The site we wanted to cover on this target posed a mixed chemical problem. Greasy side chains, namely leucines, a phenylalanine, a proline and a methionine, lay scattered among a crowd of aspartates and glutamates, with a few basic residues between them. A binder had to bury the greasy parts without stranding its own polar groups, and to answer the acids without setting like charges against each other. The target was an isopenicillin N synthase-like Fe(2+) 2OG dioxygenase domain-containing protein from Hypocreomycetidae, and the binder was a helical minibinder of 89 residues.

Target: MAVEVINYQRLLERDDDEIKRLAAICSNAGLFFLDLRGPDTEILLADLKPIIDAQRKFFGQKPEIKLPYASPLDGRGYDSFDEIFVQRLKLPRQEQVHGSLSLPEVLQAVETEVNNVSSRIDAILRDISMLLCQTLDPPVSTKVVDDPRNTGLSNLCLGISTAEAGTSVMGEHLDEDLLTITFYDEPFLEVLDRQTQTWKLVDVLEHLPIVNVGDRFQAFSDGRLHAPLHRVKQTANQIDLIMYDLDASVQQMC

Starting binder: GSRFLREWAREGPSSPEAAKKFLKSFRLRDPREAREGLHEVESLILEFGRNTEALARYLREEFGMSEETARFVAENIENIRNKMKSLFS

Here is the predicted structure of the unmutated complex.
């Protein structure tokens, strides 16, 4: 399975050929590399390095420093899967929009970078989602993505895995969102190729994050968009991730 | 019914910390059943809405949950759904 590259600058310019490629990819493979190195988005890439440095410091701290940021039941904050050496810190977009996000001390030094990355990625994924909704025939409603203040459970997730190389870290799953973007420097993602029914390791392309369709977008599109089945493979002694999950907006019930 | 809710009934987590431990363990053991469990929880939210008492009774009758466990799950069902989405993705 070949993983295609989508140029976000061409999407911003509403290049018909790139938009058609985007829709075809998301209707078949359900994942692509996103090239953010154009003039309107390249500043986002510069913000990632200080965040990576700070999250490594946070995850390396003693449990008593990290645990105050744990959330027992609401899907945000610090979590660890100790059996497989995975740690995550989920930073809800809703809290950023409302100015109530509390960062761990070592991440406060990069608060500006965190806020910029979250807000810019949220806007990029909403733009891509609207293009997908509008390009499908018949079109899909954009109401689940057209209000950036209605965040659902959208979040920036900082992650680290330190399992021994070759270890199975997370079993196969679908993402429970609309779109997920992942910034990574080591191969970590295996995807089930639909045509061959074999697992394919996604390569690293320098500075290109990967975007995949979530199960909620597959459902909202009546299966016209495809959410790829995927799993995490520990390929190196340490894998650092910055991920953003775009969730559907909460619809008001009357 | 759902293996997820039957195992919740058997293990009996009735506090936020016990629920978090249960969810993490379940996700690692059986990610496919974890996803099915999330969809089942979402269906319960849709069916019962804000009717916590009816949901707690359903959980007791259909899955044999203790009164304490069924009340905890029913009162916290949306937070549990959100934590499942967070842990299972």
């Amino acid at each position: 399975m070949a993983v295609e590259v989508i140029n976000y600058q061409r999407l911003l310019e509403r290049d018909d050929d790139e938009i058609k490629r985007l829709a075809a990819i998301c209707s078949n493979a359900g994942l692509f590399f996103l090239d953010l190195r154009g003039p309107d988005t390249e500043i986002l890439l510069a913000d990632l390095k200080p965040i990576i440095d700070a999250q490594r410091k946070f995850f390396g701290q003693k449990p008593e420093i990290k645990l105050p940021y744990a959330s027992p039941l609401d899907g945000r904050g610090y979590d660890s899967f100790d059996e497989i050496f995975v740690q995550r810190l989920k930073l809800p977009r809703q809290e950023q929009v409302h100015g109530s996000l509390s960062l761990p001390e070592v991440l406060q030094a990069v608060e500006t970078e965190v806020n910029n990355v979250s807000s810019r990625i949220d806007a990029i994924l909403r733009d891509i989602s609207m293009l997908l909704c509008q390009t499908l025939d018949p079109p899909v409603s954009t109401k689940v993505v057209d209000d950036p203040r209605n965040t659902g459970l959208s979040n920036l997730c900082l992650g680290i895995s330190t399992a021994e190389a070759g270890t199975s870290v997370m079993g196969e799953h679908l993402d429970e969102d609309l779109l997920t973007i992942t910034f990574y420097d080591e191969p970590f993602l295996e995807v089930l190729d639909r045509q061959t029914q074999t697992w394919k390791l996604v390569d690293v392309l320098e500075h290109l994050p990967i975007v995949n369709v979530g199960d909620r977008f597959q459902a909202f599109s009546d299966g016209r968009l495809h959410a790829p089945l995927h799993r995490v493979k520990q390929t190196a002694n340490q894998i650092d991730l910055i991920m953003y999950d775009l969730d559907a907006s909460v619809q008001q019930m009357c | 019914g759902s293996r997820f809710l039957r195992e919740w009934a058997r293990e009996g987590p009735s506090s936020p910390e016990a629920a978090k431990k249960f969810l993490k363990s379940f996700r690692l053991r059986d990610p496919r059943e974890a996803r099915e469990g999330l969809h089942e929880v979402e269906s319960l939210i849709l069916e019962f809405g804000r009717n916590t008492e009816a949901l707690a009774r359903y959980l007791r009758e259909e899955f044999g949950m203790s009164e304490e466990t069924a009340r905890f799950v029913a009162e916290n069902i949306e937070n549990i759904r959100n934590k499942m989405k967070s842990l299972f993705s």

Structures and binding outcomes alike were computed from predictions; nothing here has been measured.

In the starting model, three binder helices did most of the work. Helix 2 ran past the target's P72, D79 and F81, helix 3 lay over L174, E176 and R216, and helix 5 sat against L73, F81 and L153. Each mutant below was compared with the baseline, meaning the best design up to that point.

We began on helix 3 with R35→K. In the baseline, binder R35 rested against the target's L174. The predicted effect was strongly negative, and the baseline stayed put. The model could no longer settle on a reliable placement for K35, so there were no new contacts to interpret. Both side chains are long and positively charged, so charge alone does not explain the drop.

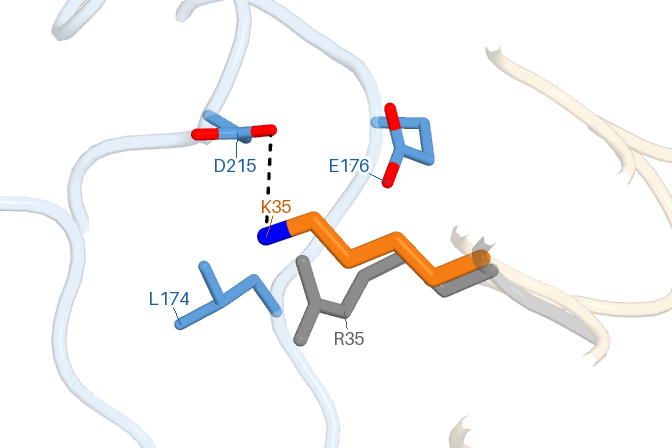
R35→K in close-up, with the old side chain in gray, the new one in orange and the target's L174, E176 and D215 in blue. Only one of the repeated predictions is pictured each time, with dashes for its possible hydrogen bonds; some don't hold up in repeat predictions, and the text doesn't count them.

The next mutant changed the same residue, R35→M, again starting from an arginine that leaned on the target's L174. This edit was expected to enhance affinity by a large margin, and it became the new baseline. M35 touched both H173 and L174 of the target, and binder residues K20, N79 and F88 picked up contacts nearby. A plausible reason is that a long, uncharged side chain suited greasy L174 better than a charged one.

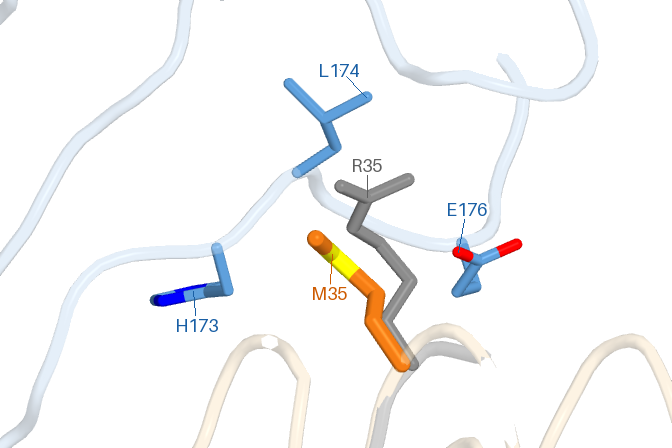
R35→M in close-up, with the target's H173, L174 and E176.

One turn along helix 3 sat L38, which packed against the target's E176. The edit was L38→V. The modelled interface deteriorated, so M35 was kept and V38 was dropped. V38 still reached E176, but H39 lost its hydrogen bond to that same glutamate. Valine is shorter than leucine, and probably filled the space less well.

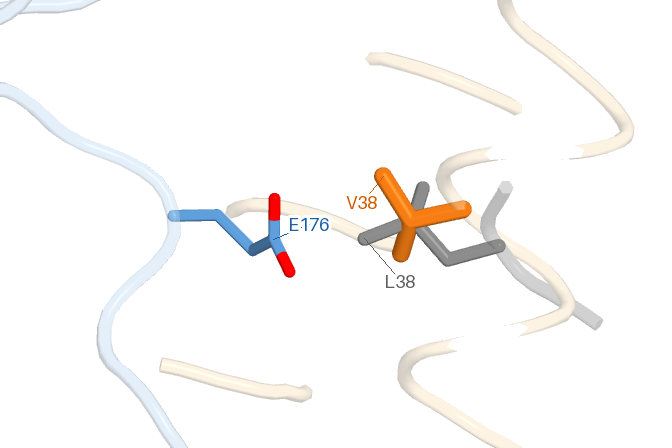
L38→V in close-up, with the target's E176.

We then moved to the end of helix 5, where L87 packed on the target's F81, and tried L87→T. The result was a severe predicted loss, and the baseline did not change. T87 had no dependable position in the model. Threonine is smaller and more polar than leucine, which likely made it a poor partner for a phenylalanine ring.

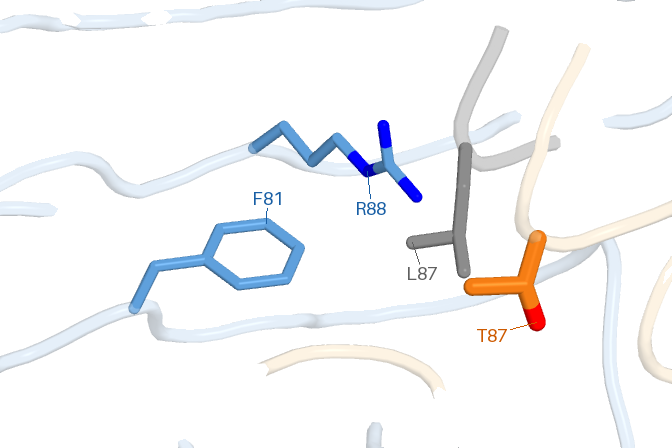
L87→T in close-up, with the target's F81 and R88.

Still on helix 5, the next edit was K83→Y. K83 packed on the target's D74 and formed a salt bridge with D79. Here the modelled interface improved, and Y83 joined the baseline. The tyrosine lay against L73, D74 and G75 and kept a polar link to D79 through a hydrogen bond. The likely gain was an aromatic surface for the L73 region without leaving the aspartate unanswered, although K24 gave up its packing on D79.

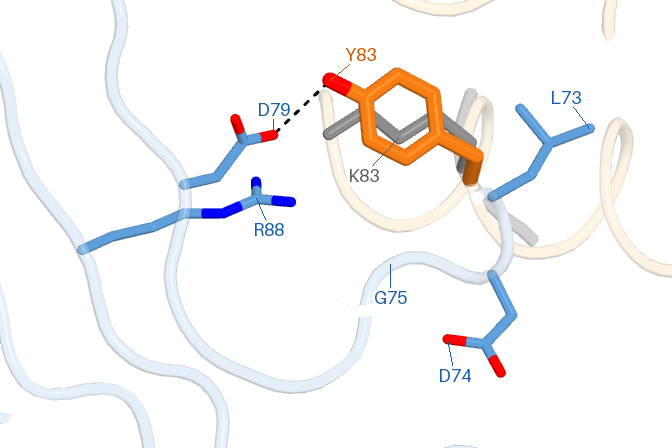
K83→Y in close-up, with the target's L73, D74, G75, D79 and R88.

Position 87 came up again, this time as L87→K, with the leucine still packed on the target's F81. This mutant was expected to reduce affinity, and it was set aside. K87 lost F81 and made only slight contact with K90 and D175, while neighbouring F88 let go of H173 and E176. As with threonine, the simplest inference is that a polar side chain could not replace leucine's greasy contact.

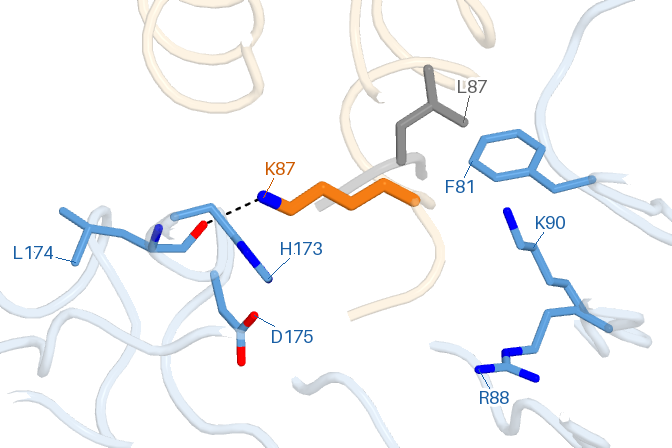
L87→K in close-up, with the target's F81, R88, K90, H173, L174 and D175.

Next came a double mutant on helix 5, Y83→F + K85→E. Y83 packed on the target's L73, D74 and G75 and hydrogen-bonded to D79. K85 packed on L153, hydrogen-bonded to the backbone of E176 and formed a salt bridge with D247, though it also sat near the like charge of R216. The modelled interface deteriorated sharply, and neither edit was kept. F83 held its packing but lost the bond to D79. E85 paired with R216 instead, and now faced the like charge of D247. Either loss could have contributed, and the pair cannot be separated.

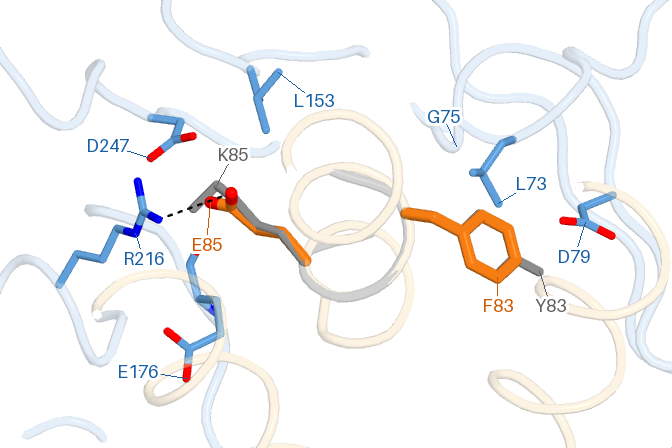
Y83→F + K85→E in close-up, with the target's L73, G75, D79, L153, E176, R216 and D247.

Another pair on the same helix followed, N82→I + S86→H. N82 packed on the target's D74 and L153. S86 packed on G75 and K90, and hydrogen-bonded to R88 through both its backbone and its side chain. The predicted effect was negative, so the baseline stood. I82 kept its neighbours, and H86 gained hydrogen bonds to D79 and K90. Further away, though, H39 lost its bond to E176 and E42 its salt bridge with R216. The local contacts do not explain the result, or say which edit mattered.

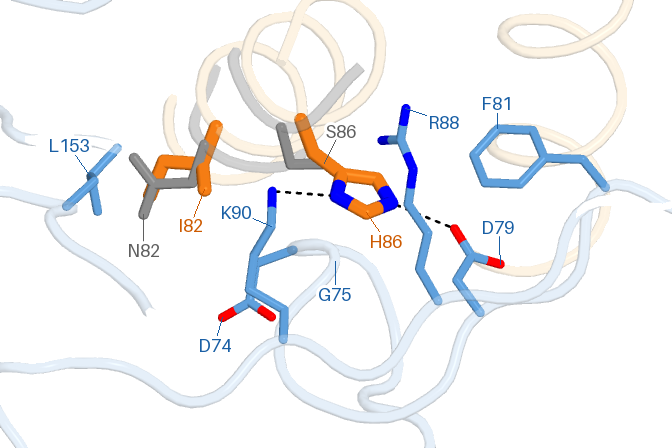
S86→H + N82→I in close-up, with the target's D74, G75, D79, F81, R88, K90 and L153.

E78 on helix 5 had no steady contact with the target, and the edit there was E78→D. The prediction hardly moved, and the baseline was retained. D78 made no steady contact either. Swapping one acid for another away from the interface plausibly left binding alone.

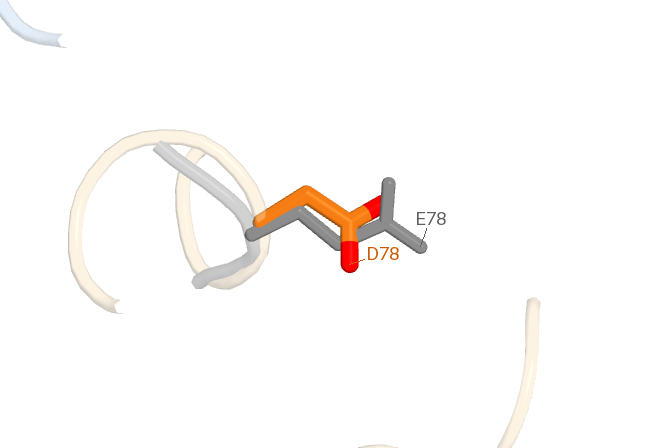
E78→D in close-up, with no target residue near enough to be drawn.

Helix 1 offered a similar case, R6→N, at a residue that also had no steady target contact. Predicted affinity was about level with the baseline, which we kept. N6 touched nothing on the target, so even the loss of a positive charge seemed to matter little at that distance.

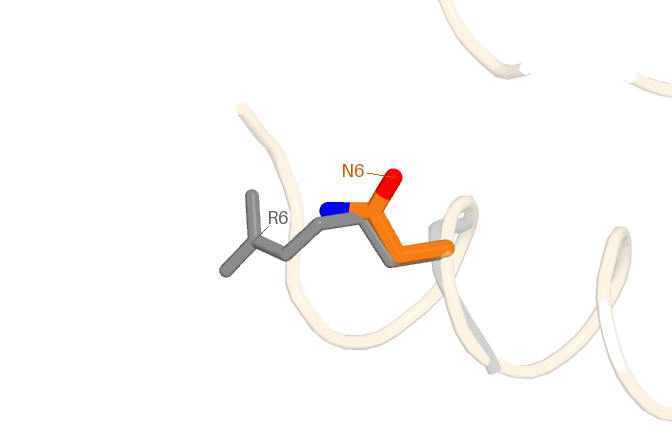
R6→N in close-up, with no target residue near enough to be drawn.

The next mutant combined M35→Q + E78→D. M35 packed on the target's H173 and L174, while E78 had no steady contact. The modelled interface improved, and both edits entered the baseline. Q35 kept both packing contacts and added side-chain hydrogen bonds to E176 and to the backbone of L174. R32 also settled against E172, L174 and L229, while R27 lost H173. Because E78→D alone had made no real difference on this same baseline, the gain probably came from glutamine, which is long enough to pack and polar enough to bond.

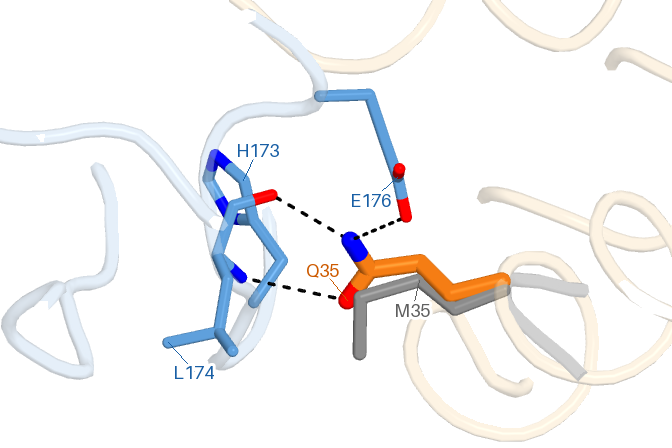
M35→Q in close-up, with the target's H173, L174 and E176.

With glutamine in place, we tested Q35→K. Q35 was packing on the target's H173 and L174 and hydrogen-bonding to E176 and the backbone of L174. Affinity was expected to fall, and the lysine was not carried forward. K35 did form salt bridges with E176 and D215 and kept the bond to the backbone of L174. But it lost its packing on H173 and L174, and R32 came away from E172 and L174. The new charge pairs apparently did not repay the lost packing.

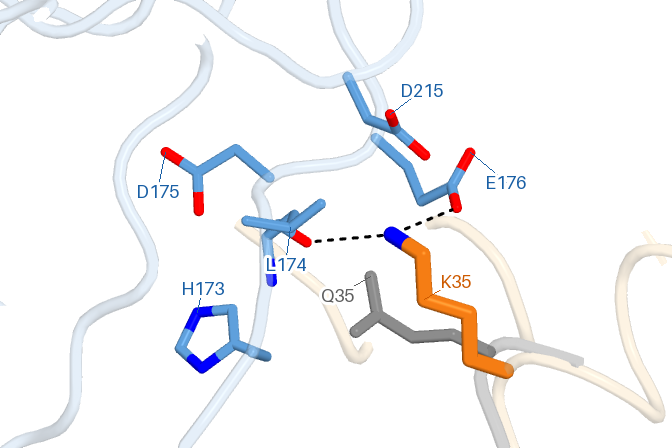
Q35→K in close-up, with the target's H173, L174, D175, E176 and D215.

Then came R32→E + F88→I. R32, on helix 3, packed on the target's E172, L174 and L229. F88, just past helix 5, packed on M170, H173 and E176 and shared a backbone-to-backbone hydrogen bond with E176. This mutant was predicted to bind less well, so the baseline remained. E32 had no steady contact, and an acid near E172 was probably unwelcome. I88 kept E176 but lost its packing on M170 and H173. The two effects cannot be told apart.

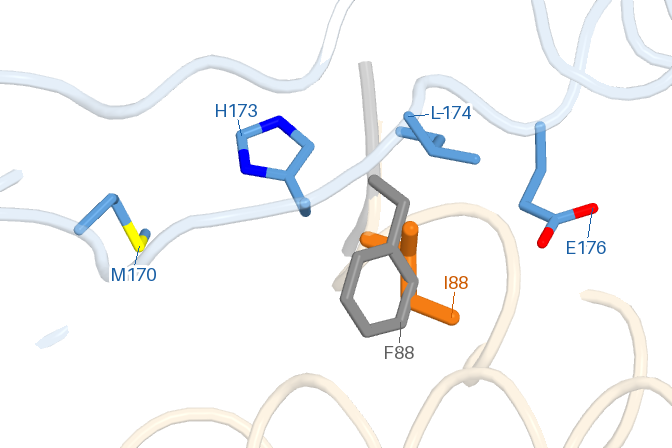
F88→I in close-up, with the target's M170, H173, L174 and E176.

F88 changed again in H39→I + F88→N. H39 packed on and hydrogen-bonded to the target's E176, and F88 made the contacts just described. Once more the modelled interface deteriorated, and both edits were left out. I39 lost its steady contacts. N88 kept E176 but not M170 or H173, and R32 lost its packing too. A greasy side chain facing a glutamate and a small polar one replacing an aromatic ring are both plausible causes, and the test does not choose between them.

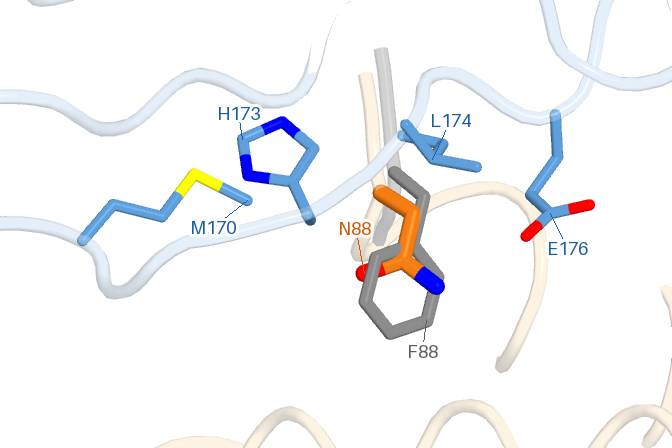
F88→N in close-up, with the target's M170, H173, L174 and E176.

Back at position 35 we tried Q35→V, removing a side chain that packed on the target's H173 and L174 and hydrogen-bonded to E176 and the backbone of L174. The predicted effect was negative, and glutamine stayed. V35 had only a glancing contact with E176. P31 lost G171, and R32 lost E172 and L174. Valine was probably too short to reach, and it had no polar group to offer.

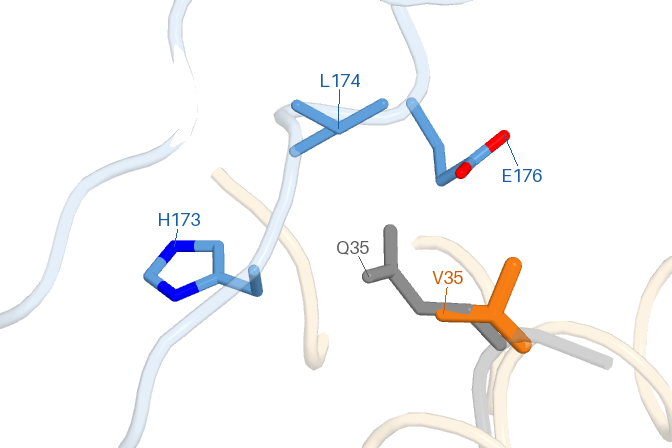
Q35→V in close-up, with the target's H173, L174 and E176.

At the binder's C-terminus, S89 hydrogen-bonded to the target's D245, and the edit was S89→D. The predicted interface was neither clearly better nor clearly worse, so serine was kept. D89 formed a salt bridge with K90 and packed on M243 and D245, but it also brought its negative charge close to D245. Attraction and repulsion may roughly have cancelled.

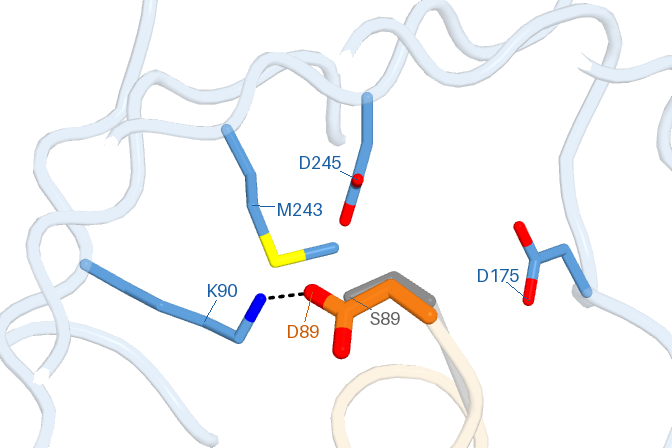
S89→D in close-up, with the target's K90, D175, M243 and D245.

On helix 2, L28 packed on the target's I84, and we made L28→M. Predicted affinity was essentially unchanged, and leucine stayed. M28 still packed on I84, and R27 gained a contact with F81. Two greasy side chains of similar size were probably interchangeable here.

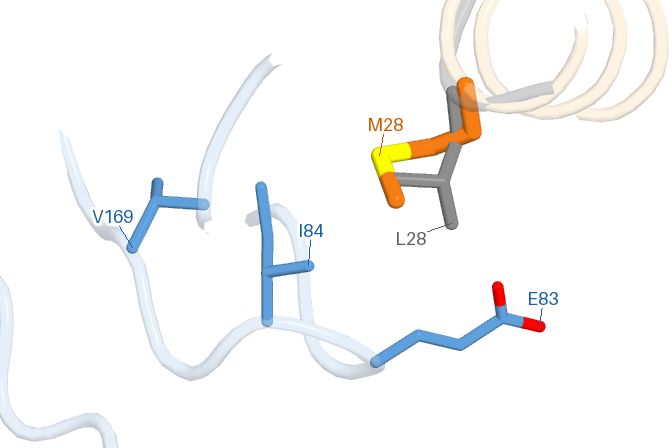
L28→M in close-up, with the target's E83, I84 and V169.

That closed the series. The overall best design was the baseline carrying R35→Q, E78→D and K83→Y, and its predicted interface was far better than that of the starting binder.

Best binder: GSRFLREWAREGPSSPEAAKKFLKSFRLRDPREAQEGLHEVESLILEFGRNTEALARYLREEFGMSEETARFVAENIDNIRNYMKSLFS

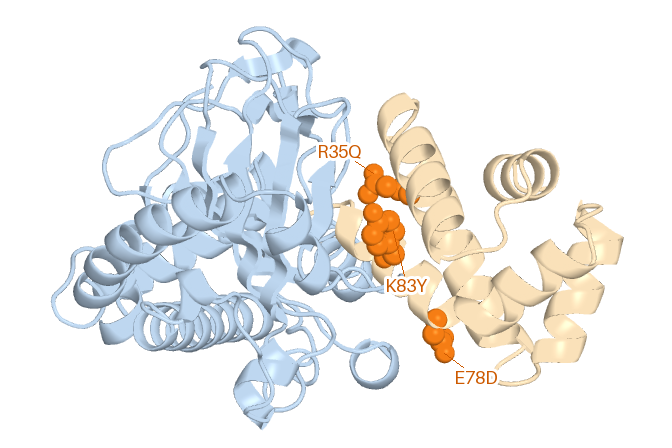
The whole final complex, with the target in pale blue, the binder in pale orange and the side chains that differ from the start as orange spheres.

So what did the predictions favor for this target? Position 35 carried the most information. It wanted a long, uncharged side chain against the target's H173 and L174, ideally one that could also hydrogen-bond, as glutamine did. Lysine failed to help there on two different baselines, and short valine fell behind too. Position 87 wanted leucine against F81, since both polar replacements lost ground. Position 38 favored leucine over valine beside E176.

At position 83, tyrosine was preferred to lysine, pairing an aromatic face for L73 with a polar link to D79. Losing that link may have hurt, but phenylalanine was only tried together with K85→E. The same caution covers K85, which answered D247, and R32, H39, N82 and S86, whose replacements were all tested in pairs. F88 was replaced in two losing pairs, which hints that its aromatic ring was useful near M170 and H173, without proving it.

Elsewhere there was more freedom. Leucine and methionine scored alike at 28, as did serine and aspartate at 89, and positions 6 and 78 lay clear of the target. The predictions therefore favored greasy contacts at F81 and L174, polar groups that answered the nearby acids without giving up that packing, and caution about placing new negative charge beside D247 or E172.